Side-chain replacements in an antibody Fv against adrenodoxin-like protein 2

The target was the 2Fe-2S ferredoxin-type domain of mitochondrial adrenodoxin-like protein 2 from Arabidopsis thaliana.

Target sequence: INVTFVDKDGEEIHIKVPVGMNILEAAHENDIELEGACEGSLACSTCHVIVMDTKYYNKLEEPTDEENDMLDLAFGLTATSRLGCQVIAKPELDGVRLAIPSAT

Starting Fv, numbered sequentially along each chain: VH: EVQLVQSGAEVKKPGSSVKVSCKASGYTFRNSGISWVRQAPGQGLEWMGVIILLINLINYAQKFQGRVTITADESTSTAYMELSSLRSEDTAVYYCARPPLTDSSLFDYWGQGTLVTVSS VL: NFMLTQPHSVSESPGKTVTISCTRSSGSIDSYNVQWYQQRPGSAPTTVIYEDSKRPSGVPDRFSGSIDSSSNSASLTISGLKTEDEADYYCQSFDSSSSSVVFGGGTKLTVL

In silico complex, binder last:
Amino acid sequence: INVTFVDKDGEEIHIKVPVGMNILEAAHENDIELEGACEGSLACSTCHVIVMDTKYYNKLEEPTDEENDMLDLAFGLTATSRLGCQVIAKPELDGVRLAIPSAT
Amino acid sequence: EVQLVQSGAEVKKPGSSVKVSCKASGYTFRNSGISWVRQAPGQGLEWMGVIILLINLINYAQKFQGRVTITADESTSTAYMELSSLRSEDTAVYYCARPPLTDSSLFDYWGQGTLVTVSS
Amino acid sequence: NFMLTQPHSVSESPGKTVTISCTRSSGSIDSYNVQWYQQRPGSAPTTVIYEDSKRPSGVPDRFSGSIDSSSNSASLTISGLKTEDEADYYCQSFDSSSSSVVFGGGTKLTVL
């Protein structure tokens, strides 16, 4: 599927992600700076991404209480925020746009 | 309450530049974007570009690439749009509008508009 | 790159129902949310529909939005027309290939 990242420097990066790969893995394979300190274990919030369009956010499975608890610790939290390790590429997400918040 | 208040009308000569301001209030400025949309007399709406400070994004419509510069000053909660090399077809009302970060295609609040007239 | 095509004008009598179409020229209308804006003469646009079919607070429920995937179009429907509904109406979506907002050409609604 086609995914657009807005990285920490505001650069739009267009990548192709295999179905079944999570967004954290996809970012790392494409040299996009997205932290993943707990590597998807839901013990941290470092892989925080903002889904830039509600049309795509509404296609995601609802976050678990565990994901929500970790998201509450994230910098730049929004109503469409998810942890990248919990967002799995699937065909209906083709065209999704994701932003990495800037800590400035 | 969210408000976007724009600078006053301007009359410009061809070849010059104009800089329109948009002061935001009622929300945390960096958490939403500011887009610029223009409307020539009797014509439709035309998107020009956007700035979103939280994600360091600045993006321009292809038509205006090279002539438009969008900036923002977080300390005053003010965005600016500068259009250079003005031509008579740039005569329009220029609006700022707020796209929430969670839906970059939506404009939930609009400024009052700024008429820019380009004439000899 | 795609266009959103609207009728140039529509008219109808008070109390009746009007539907304004918005047809996407290429790619799917379902790819991004469609918004509708109302613009009265001399005023800035205001949102009447967002996320295809949702109404902002303060917009009467006689305004409705819908998507027709088979015709690749969106529609704004205004029932119980009032003279105050006389305005220009714009649909709007997003083009991911150019990272750009796309507006329809606009429709002048006349209430006779």

Nothing was measured in the laboratory; all structures and effects on binding are computed predictions.

The first variant carried light-chain E51Y in CDR-L2, where the glutamate had packed against target T54 and hydrogen-bonded to it. Scored against the target, it showed essentially no change in predicted affinity. Tyrosine kept the packing but lost the hydrogen bond, and several CDR-H3 contacts shifted, which suggests that this bond was dispensable. The starting design remained the parent sequence, the best so far and the basis for the next replacement.

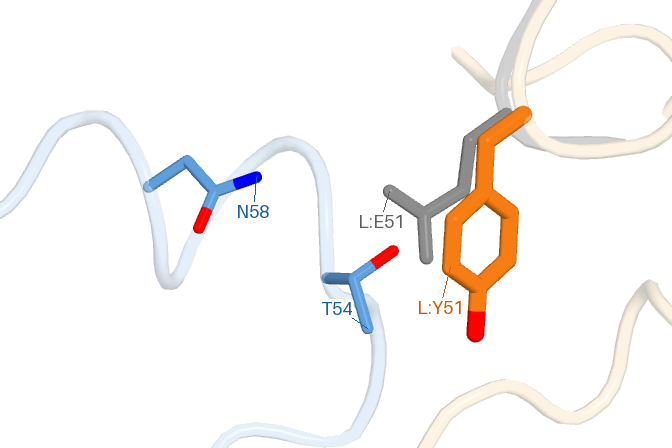
Light-chain E51Y near target T54 and N58, with the old side chain gray, the new one orange and target residues blue. These views use one predicted model apiece and draw its polar contacts as dashes; the text goes by what most predictions agree on, which may be fewer bonds.

Light-chain F94Y added a hydroxyl to a CDR-L3 ring that rested against target R97. This variant was predicted to bind slightly more strongly than the parent sequence and was carried forward. Tyrosine kept the packing and added a hydrogen bond to R97, while heavy-chain L54 gained contact with target F75. Arginine offers both a flat surface and hydrogen-bond donors, so a ring bearing an acceptor probably suited it better.

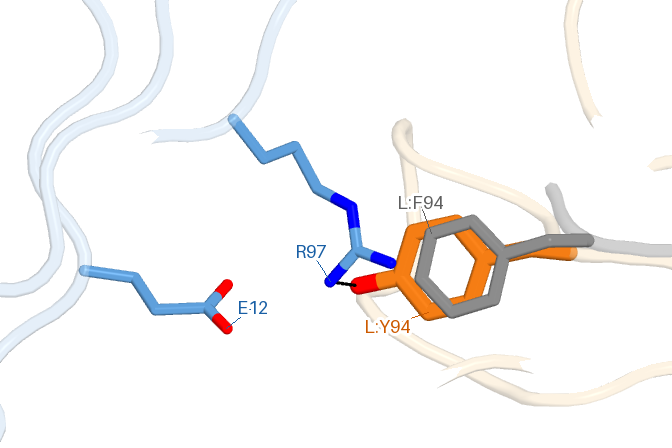
Light-chain F94Y with target E12 and R97.

Heavy-chain T102S removed a methyl group in CDR-H3. The threonine had touched target A79 and T80 and shared a backbone hydrogen bond with target T54. The replacement rendered the modelled binder slightly more potent at binding the target, and it joined the parent sequence. Serine retained only the packing against T80, so the contacts did not explain the improvement.

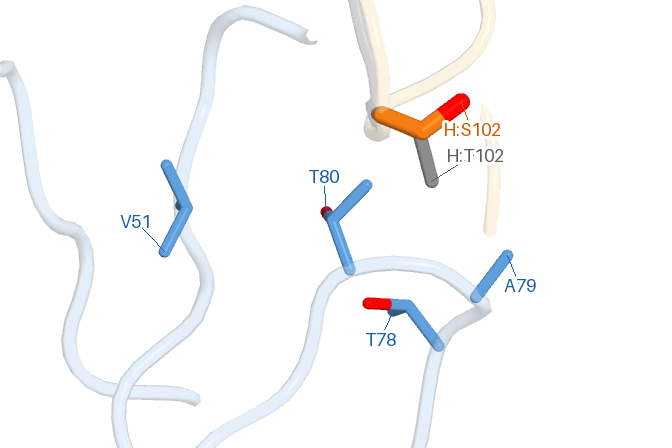
Heavy-chain T102S with target V51, T78, A79 and T80.

Heavy-chain L57Y replaced a CDR-H2 leucine that lay against V6 on a target strand. The prediction showed no real change in affinity, and leucine stayed. Tyrosine still touched V6 and reached target E12 with both packing and a hydrogen bond. However, heavy-chain L54 lost contact with target F75, G76 and P101, so a gain in one part of the loop may have been paid for in another.

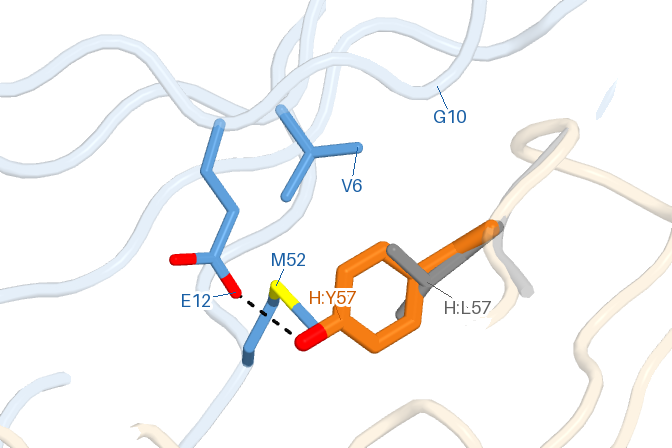
Heavy-chain L57Y with target V6, G10, E12 and M52.

Heavy-chain S104V altered a CDR-H3 serine that hydrogen-bonded to target R97 and, backbone to backbone, to target M52. The variant was computed to bind about as strongly as the parent sequence and was set aside. Valine preserved the backbone bond and packed against M52 but gave up R97. The new nonpolar contact may have roughly balanced the lost polar one.

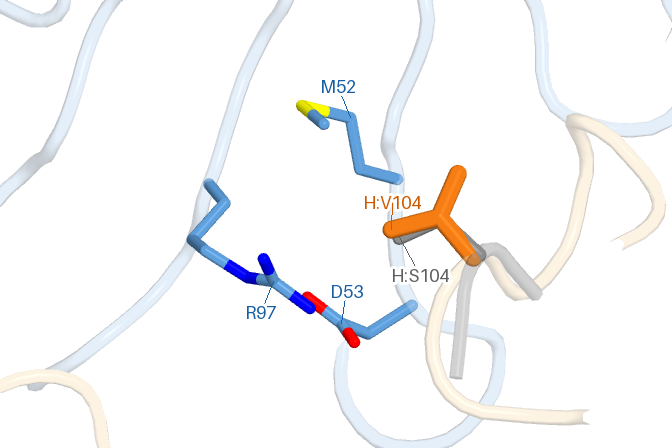
Heavy-chain S104V with target M52, D53 and R97.

Light-chain Y94F removed the hydroxyl from the CDR-L3 tyrosine that packed against and hydrogen-bonded to target R97. This made the binder less potent in the prediction, so tyrosine was retained. Phenylalanine kept only the packing, and heavy-chain S104 also lost its bond to R97, bonding to target D53 instead. Polar partners for this arginine therefore seemed to matter.

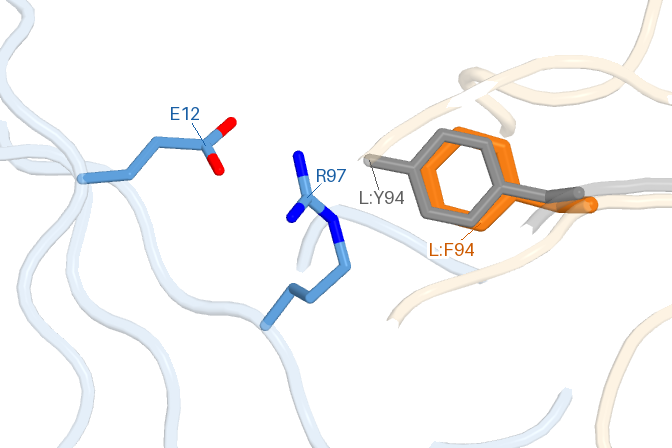
Light-chain Y94F with target E12 and R97.

Heavy-chain R30L changed a CDR-H1 arginine that only grazed target S102 and T104. Predicted affinity was about the same, and the parent sequence stood. Leucine made just a glancing contact with T104. With so little of either side chain engaged, the positive charge probably contributed little at this edge of the interface.

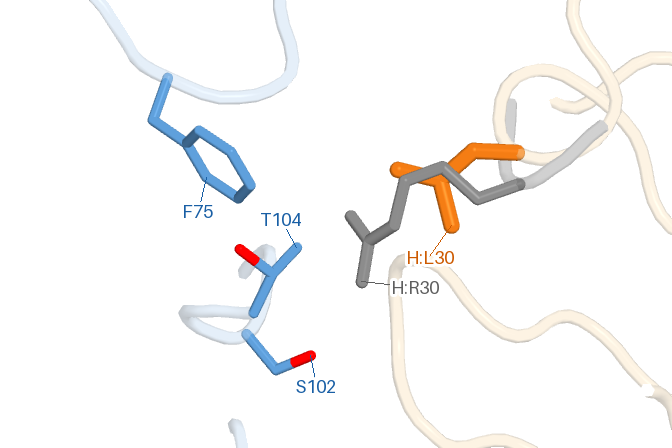
Heavy-chain R30L with target F75, S102 and T104.

Light-chain S96N put an amide at a CDR-L3 position where serine had made no lasting contact with the target. This variant was predicted to bind more strongly and became the parent sequence. Asparagine hydrogen-bonded to target T4 and packed against target R97, with no contacts lost elsewhere. Its slightly longer polar side chain apparently reached strand residues that serine could not.

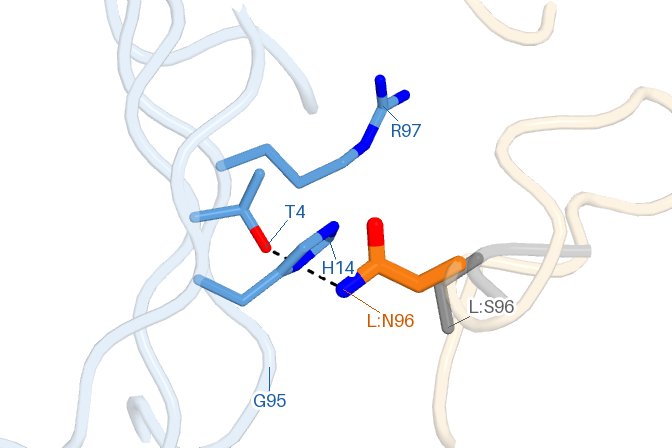
Light-chain S96N with target T4, H14, G95 and R97.

Light-chain N96Y exchanged that asparagine, with its contacts to target T4 and R97, for an aromatic residue. The replacement rendered the modelled binder less potent, and asparagine stayed. Tyrosine still bonded to T4 and spread over target N2, T4, G95 and R97. Elsewhere, hydrogen bonds from heavy-chain N59 to target E12 and from light-chain E51 to target T54 disappeared. The bulky ring may have shifted the Fv enough to outweigh its extra local packing.

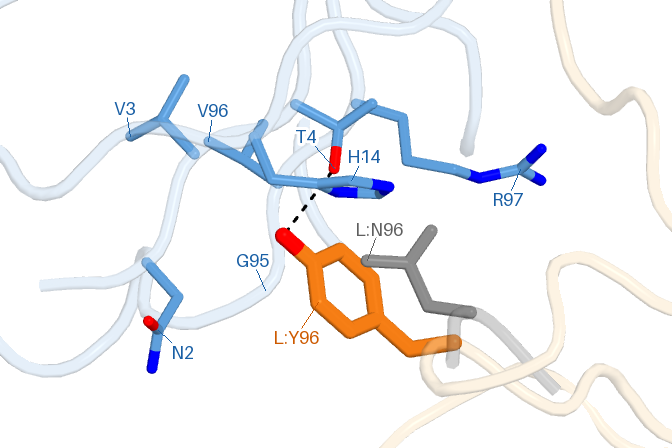
Light-chain N96Y with target N2, T4, G95, R97 and their neighbors.

Heavy-chain R30Q placed a neutral amide where the CDR-H1 arginine brushed target S102 and T104. Scored against the target, the variant showed a predicted loss in affinity and was dropped. Glutamine found no stable contact, and heavy-chain L54 traded packing on target P101 for a backbone hydrogen bond to target S102. The same trade had accompanied R30L without a penalty, so the contacts left this loss unexplained.

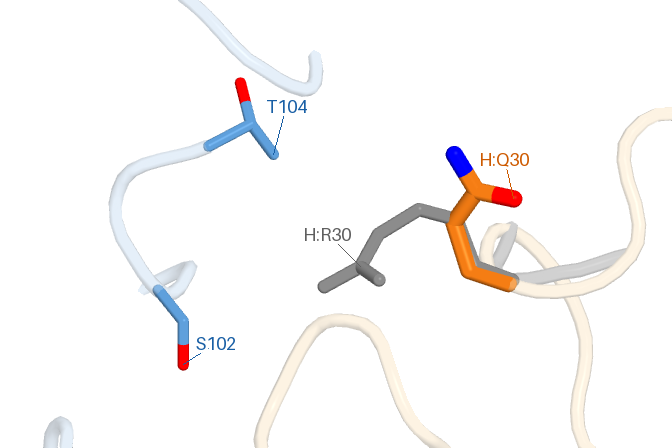
Heavy-chain R30Q with target S102 and T104.

Heavy-chain I55L moved the branch point of a CDR-H2 side chain nestled against target V6, M52 and A99. The variant was expected to bind slightly more weakly than the parent sequence and was not kept. Leucine touched only A99, and heavy-chain L57 also came away from V6. Branching next to the backbone, as in isoleucine, may help seat this loop on the hydrophobic patch.

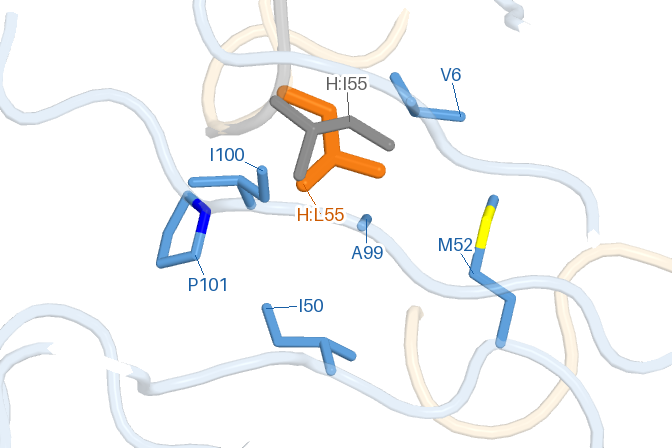
Heavy-chain I55L with target V6, M52, A99 and their neighbors.

Light-chain Y94F was tried again, now with light-chain N96 alongside the tyrosine that packed against and bonded to target R97. It again lowered predicted potency, and tyrosine stayed. Phenylalanine packed without the hydrogen bond, while heavy-chain I55 and N56 lost their contacts with target V6 and D9, respectively. The nearby asparagine apparently could not make up for the missing hydroxyl.

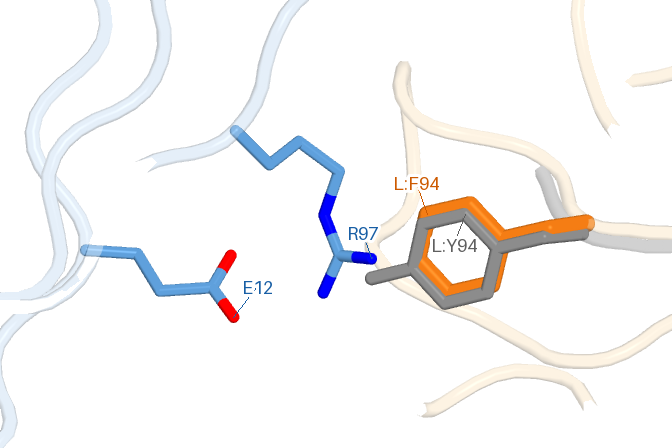
Light-chain Y94F beside target E12 and R97.

Heavy-chain I55V shortened the CDR-H2 isoleucine that touched target V6, M52 and A99. Computed affinity hardly changed, and the parent sequence was kept. Like leucine, valine touched only A99, but this time heavy-chain L57 stayed against V6. Valine shares isoleucine's branching at the beta carbon, so that shape may have mattered more than reaching the whole patch.

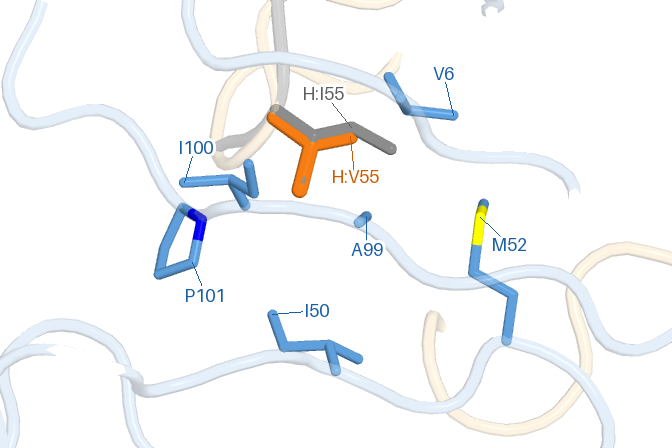
Heavy-chain I55V with target V6, M52, A99 and their neighbors.

Heavy-chain S102W introduced a large indole where the CDR-H3 serine touched target T80. This variant was predicted to bind about as strongly as the parent sequence, so serine remained. Tryptophan packed against target A79 and T80 and restored the backbone hydrogen bond to target T54. The position seemed to have room for bulk without rewarding it.

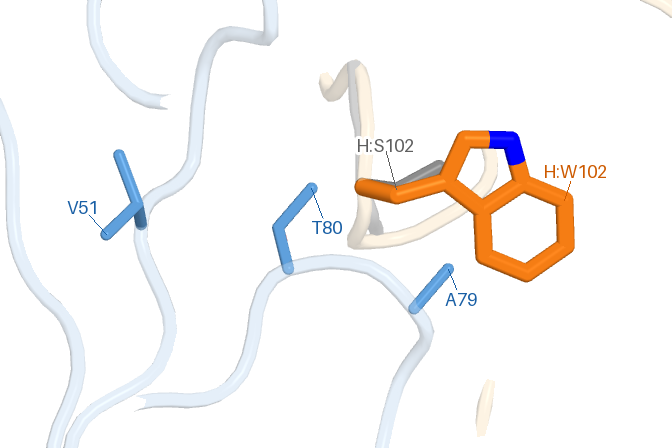
Heavy-chain S102W with target V51, A79 and T80.

Light-chain I29D put a carboxylate in place of a CDR-L1 isoleucine that had only marginal contact with target K55. It rendered the binder less potent in the prediction and was discarded. Aspartate formed no salt bridge with the lysine, and light-chain S31 lost its backbone hydrogen bond to target Y56. The isoleucine may have supported the loop from within, a role poorly suited to a charged residue.

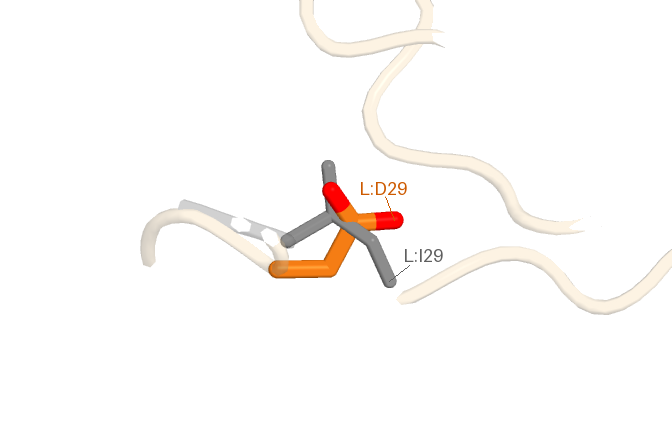
Light-chain I29D, with no target residue near enough to be drawn.

Light-chain S99K replaced a CDR-L3 serine that hydrogen-bonded to target E12. The result was a slight loss in predicted affinity, and serine was retained. Despite their opposite charges, lysine merely lay against E12 without forming a salt bridge, and heavy-chain L57 lost contact with target V6. A short, well-placed hydroxyl probably served the glutamate better than a long, flexible cation.

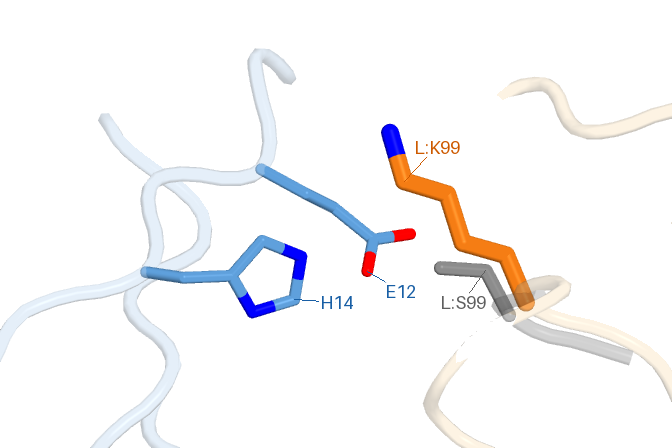
Light-chain S99K with target E12 and H14.

Heavy-chain N59Y changed another hydrogen-bond partner of target E12, this one in CDR-H2. The variant was computed to bind more weakly than the parent sequence and was not adopted. Tyrosine made no persistent target contact. Heavy-chain N56 also lost its packing on target D9, and light-chain Y94 its bond to target R97. The larger ring probably could not place its hydroxyl where the amide had met E12.

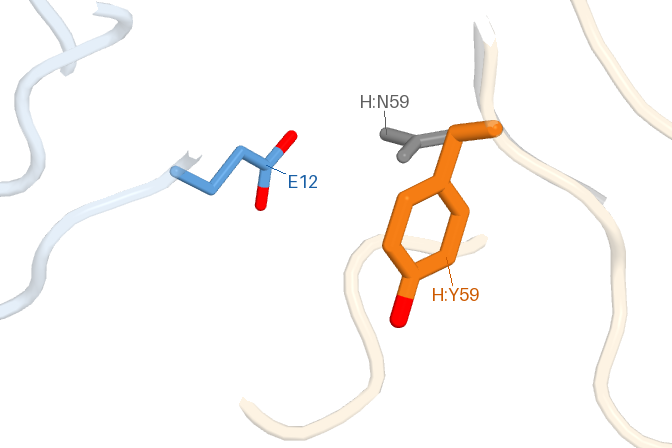
Heavy-chain N59Y with target E12.

Heavy-chain R30L was revisited with light-chain N96 present and the arginine still skimming target S102 and T104. It left the modelled binder neither clearly more nor less potent, and arginine stayed. Leucine had no consistent target contact, again suggesting a peripheral position. Light-chain Y94 lost its hydrogen bond to target R97 here without an evident cost, a caution against explaining any outcome by that bond alone.

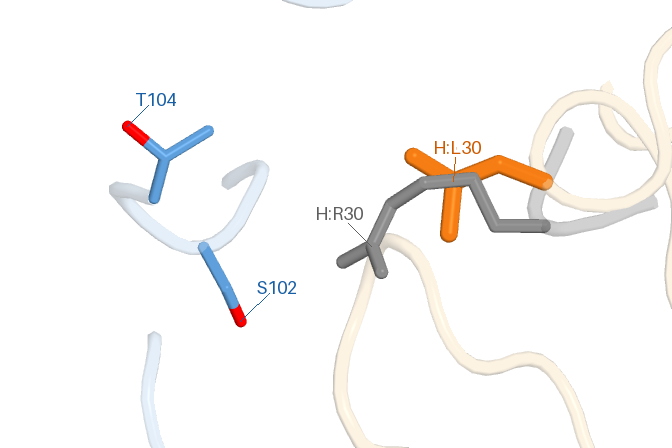
Heavy-chain R30L with target S102 and T104.

Heavy-chain N56R lengthened a CDR-H2 residue that packed against target D9 and hydrogen-bonded to target S102 and the backbone of target K8. Scored against the target, it gave no appreciable change in predicted affinity and was not carried forward. Arginine kept those contacts and added a salt bridge to D9, packing on S102 and a hydrogen bond to target T104. The cost of ordering and desolvating a long charged side chain may have offset these additions.

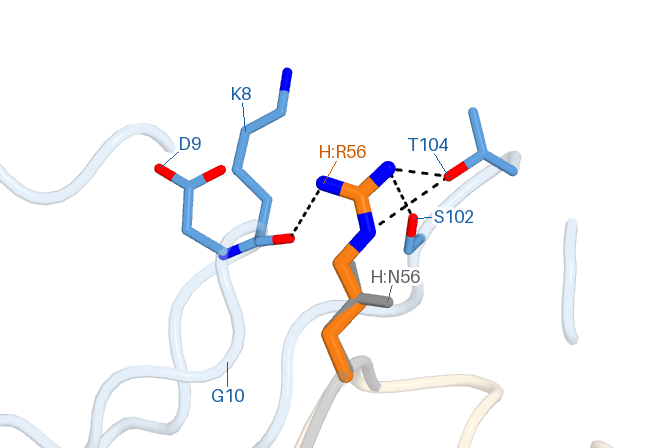
Heavy-chain N56R with target K8, D9, G10, S102 and T104.

The best design overall combined light-chain F94Y, light-chain S96N and heavy-chain T102S. It ranked far above the starting Fv in predicted binding, with moderate confidence in its modelled interface.

Final sequence: VH: EVQLVQSGAEVKKPGSSVKVSCKASGYTFRNSGISWVRQAPGQGLEWMGVIILLINLINYAQKFQGRVTITADESTSTAYMELSSLRSEDTAVYYCARPPLSDSSLFDYWGQGTLVTVSS VL: NFMLTQPHSVSESPGKTVTISCTRSSGSIDSYNVQWYQQRPGSAPTTVIYEDSKRPSGVPDRFSGSIDSSSNSASLTISGLKTEDEADYYCQSYDNSSSSVVFGGGTKLTVL

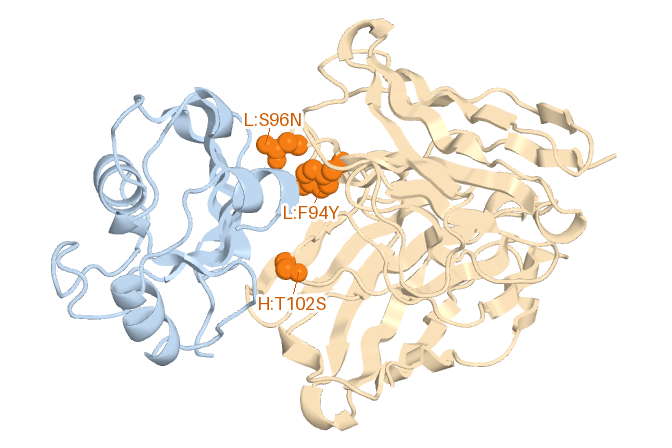
The final complex, with the target pale blue, the binder pale orange and side chains that differ from the start as orange spheres.

Against this target, the predictions favor well-fitted polar groups facing its strand residues T4, E12 and R97. That means tyrosine at light-chain 94 against R97, asparagine at light-chain 96 spanning T4 and R97, and short hydrogen-bonding partners for E12 at heavy-chain 59 and light-chain 99. On the target's hydrophobic patch of V6, M52 and A99, they favor isoleucine or valine at heavy-chain 55. Serine has a slight edge over threonine at heavy-chain 102, where tryptophan is also tolerated.

The modelled interface also rests on residues that were never varied. Light-chain D30 through N33 lie along target D53 to Y56, light-chain D52 forms a salt bridge with target K55, heavy-chain L54 meets target F75 and P101, and heavy-chain L101 touches target I50.

The predictions disfavor phenylalanine at light-chain 94, a bulky tyrosine at light-chain 96 or heavy-chain 59, aspartate at light-chain 29 and glutamine at heavy-chain 30. More mildly, they disfavor lysine at light-chain 99 and leucine at heavy-chain 55. Extra bulk or a complementary charge brought no predicted gain, whereas every retained replacement changed its side chain only modestly.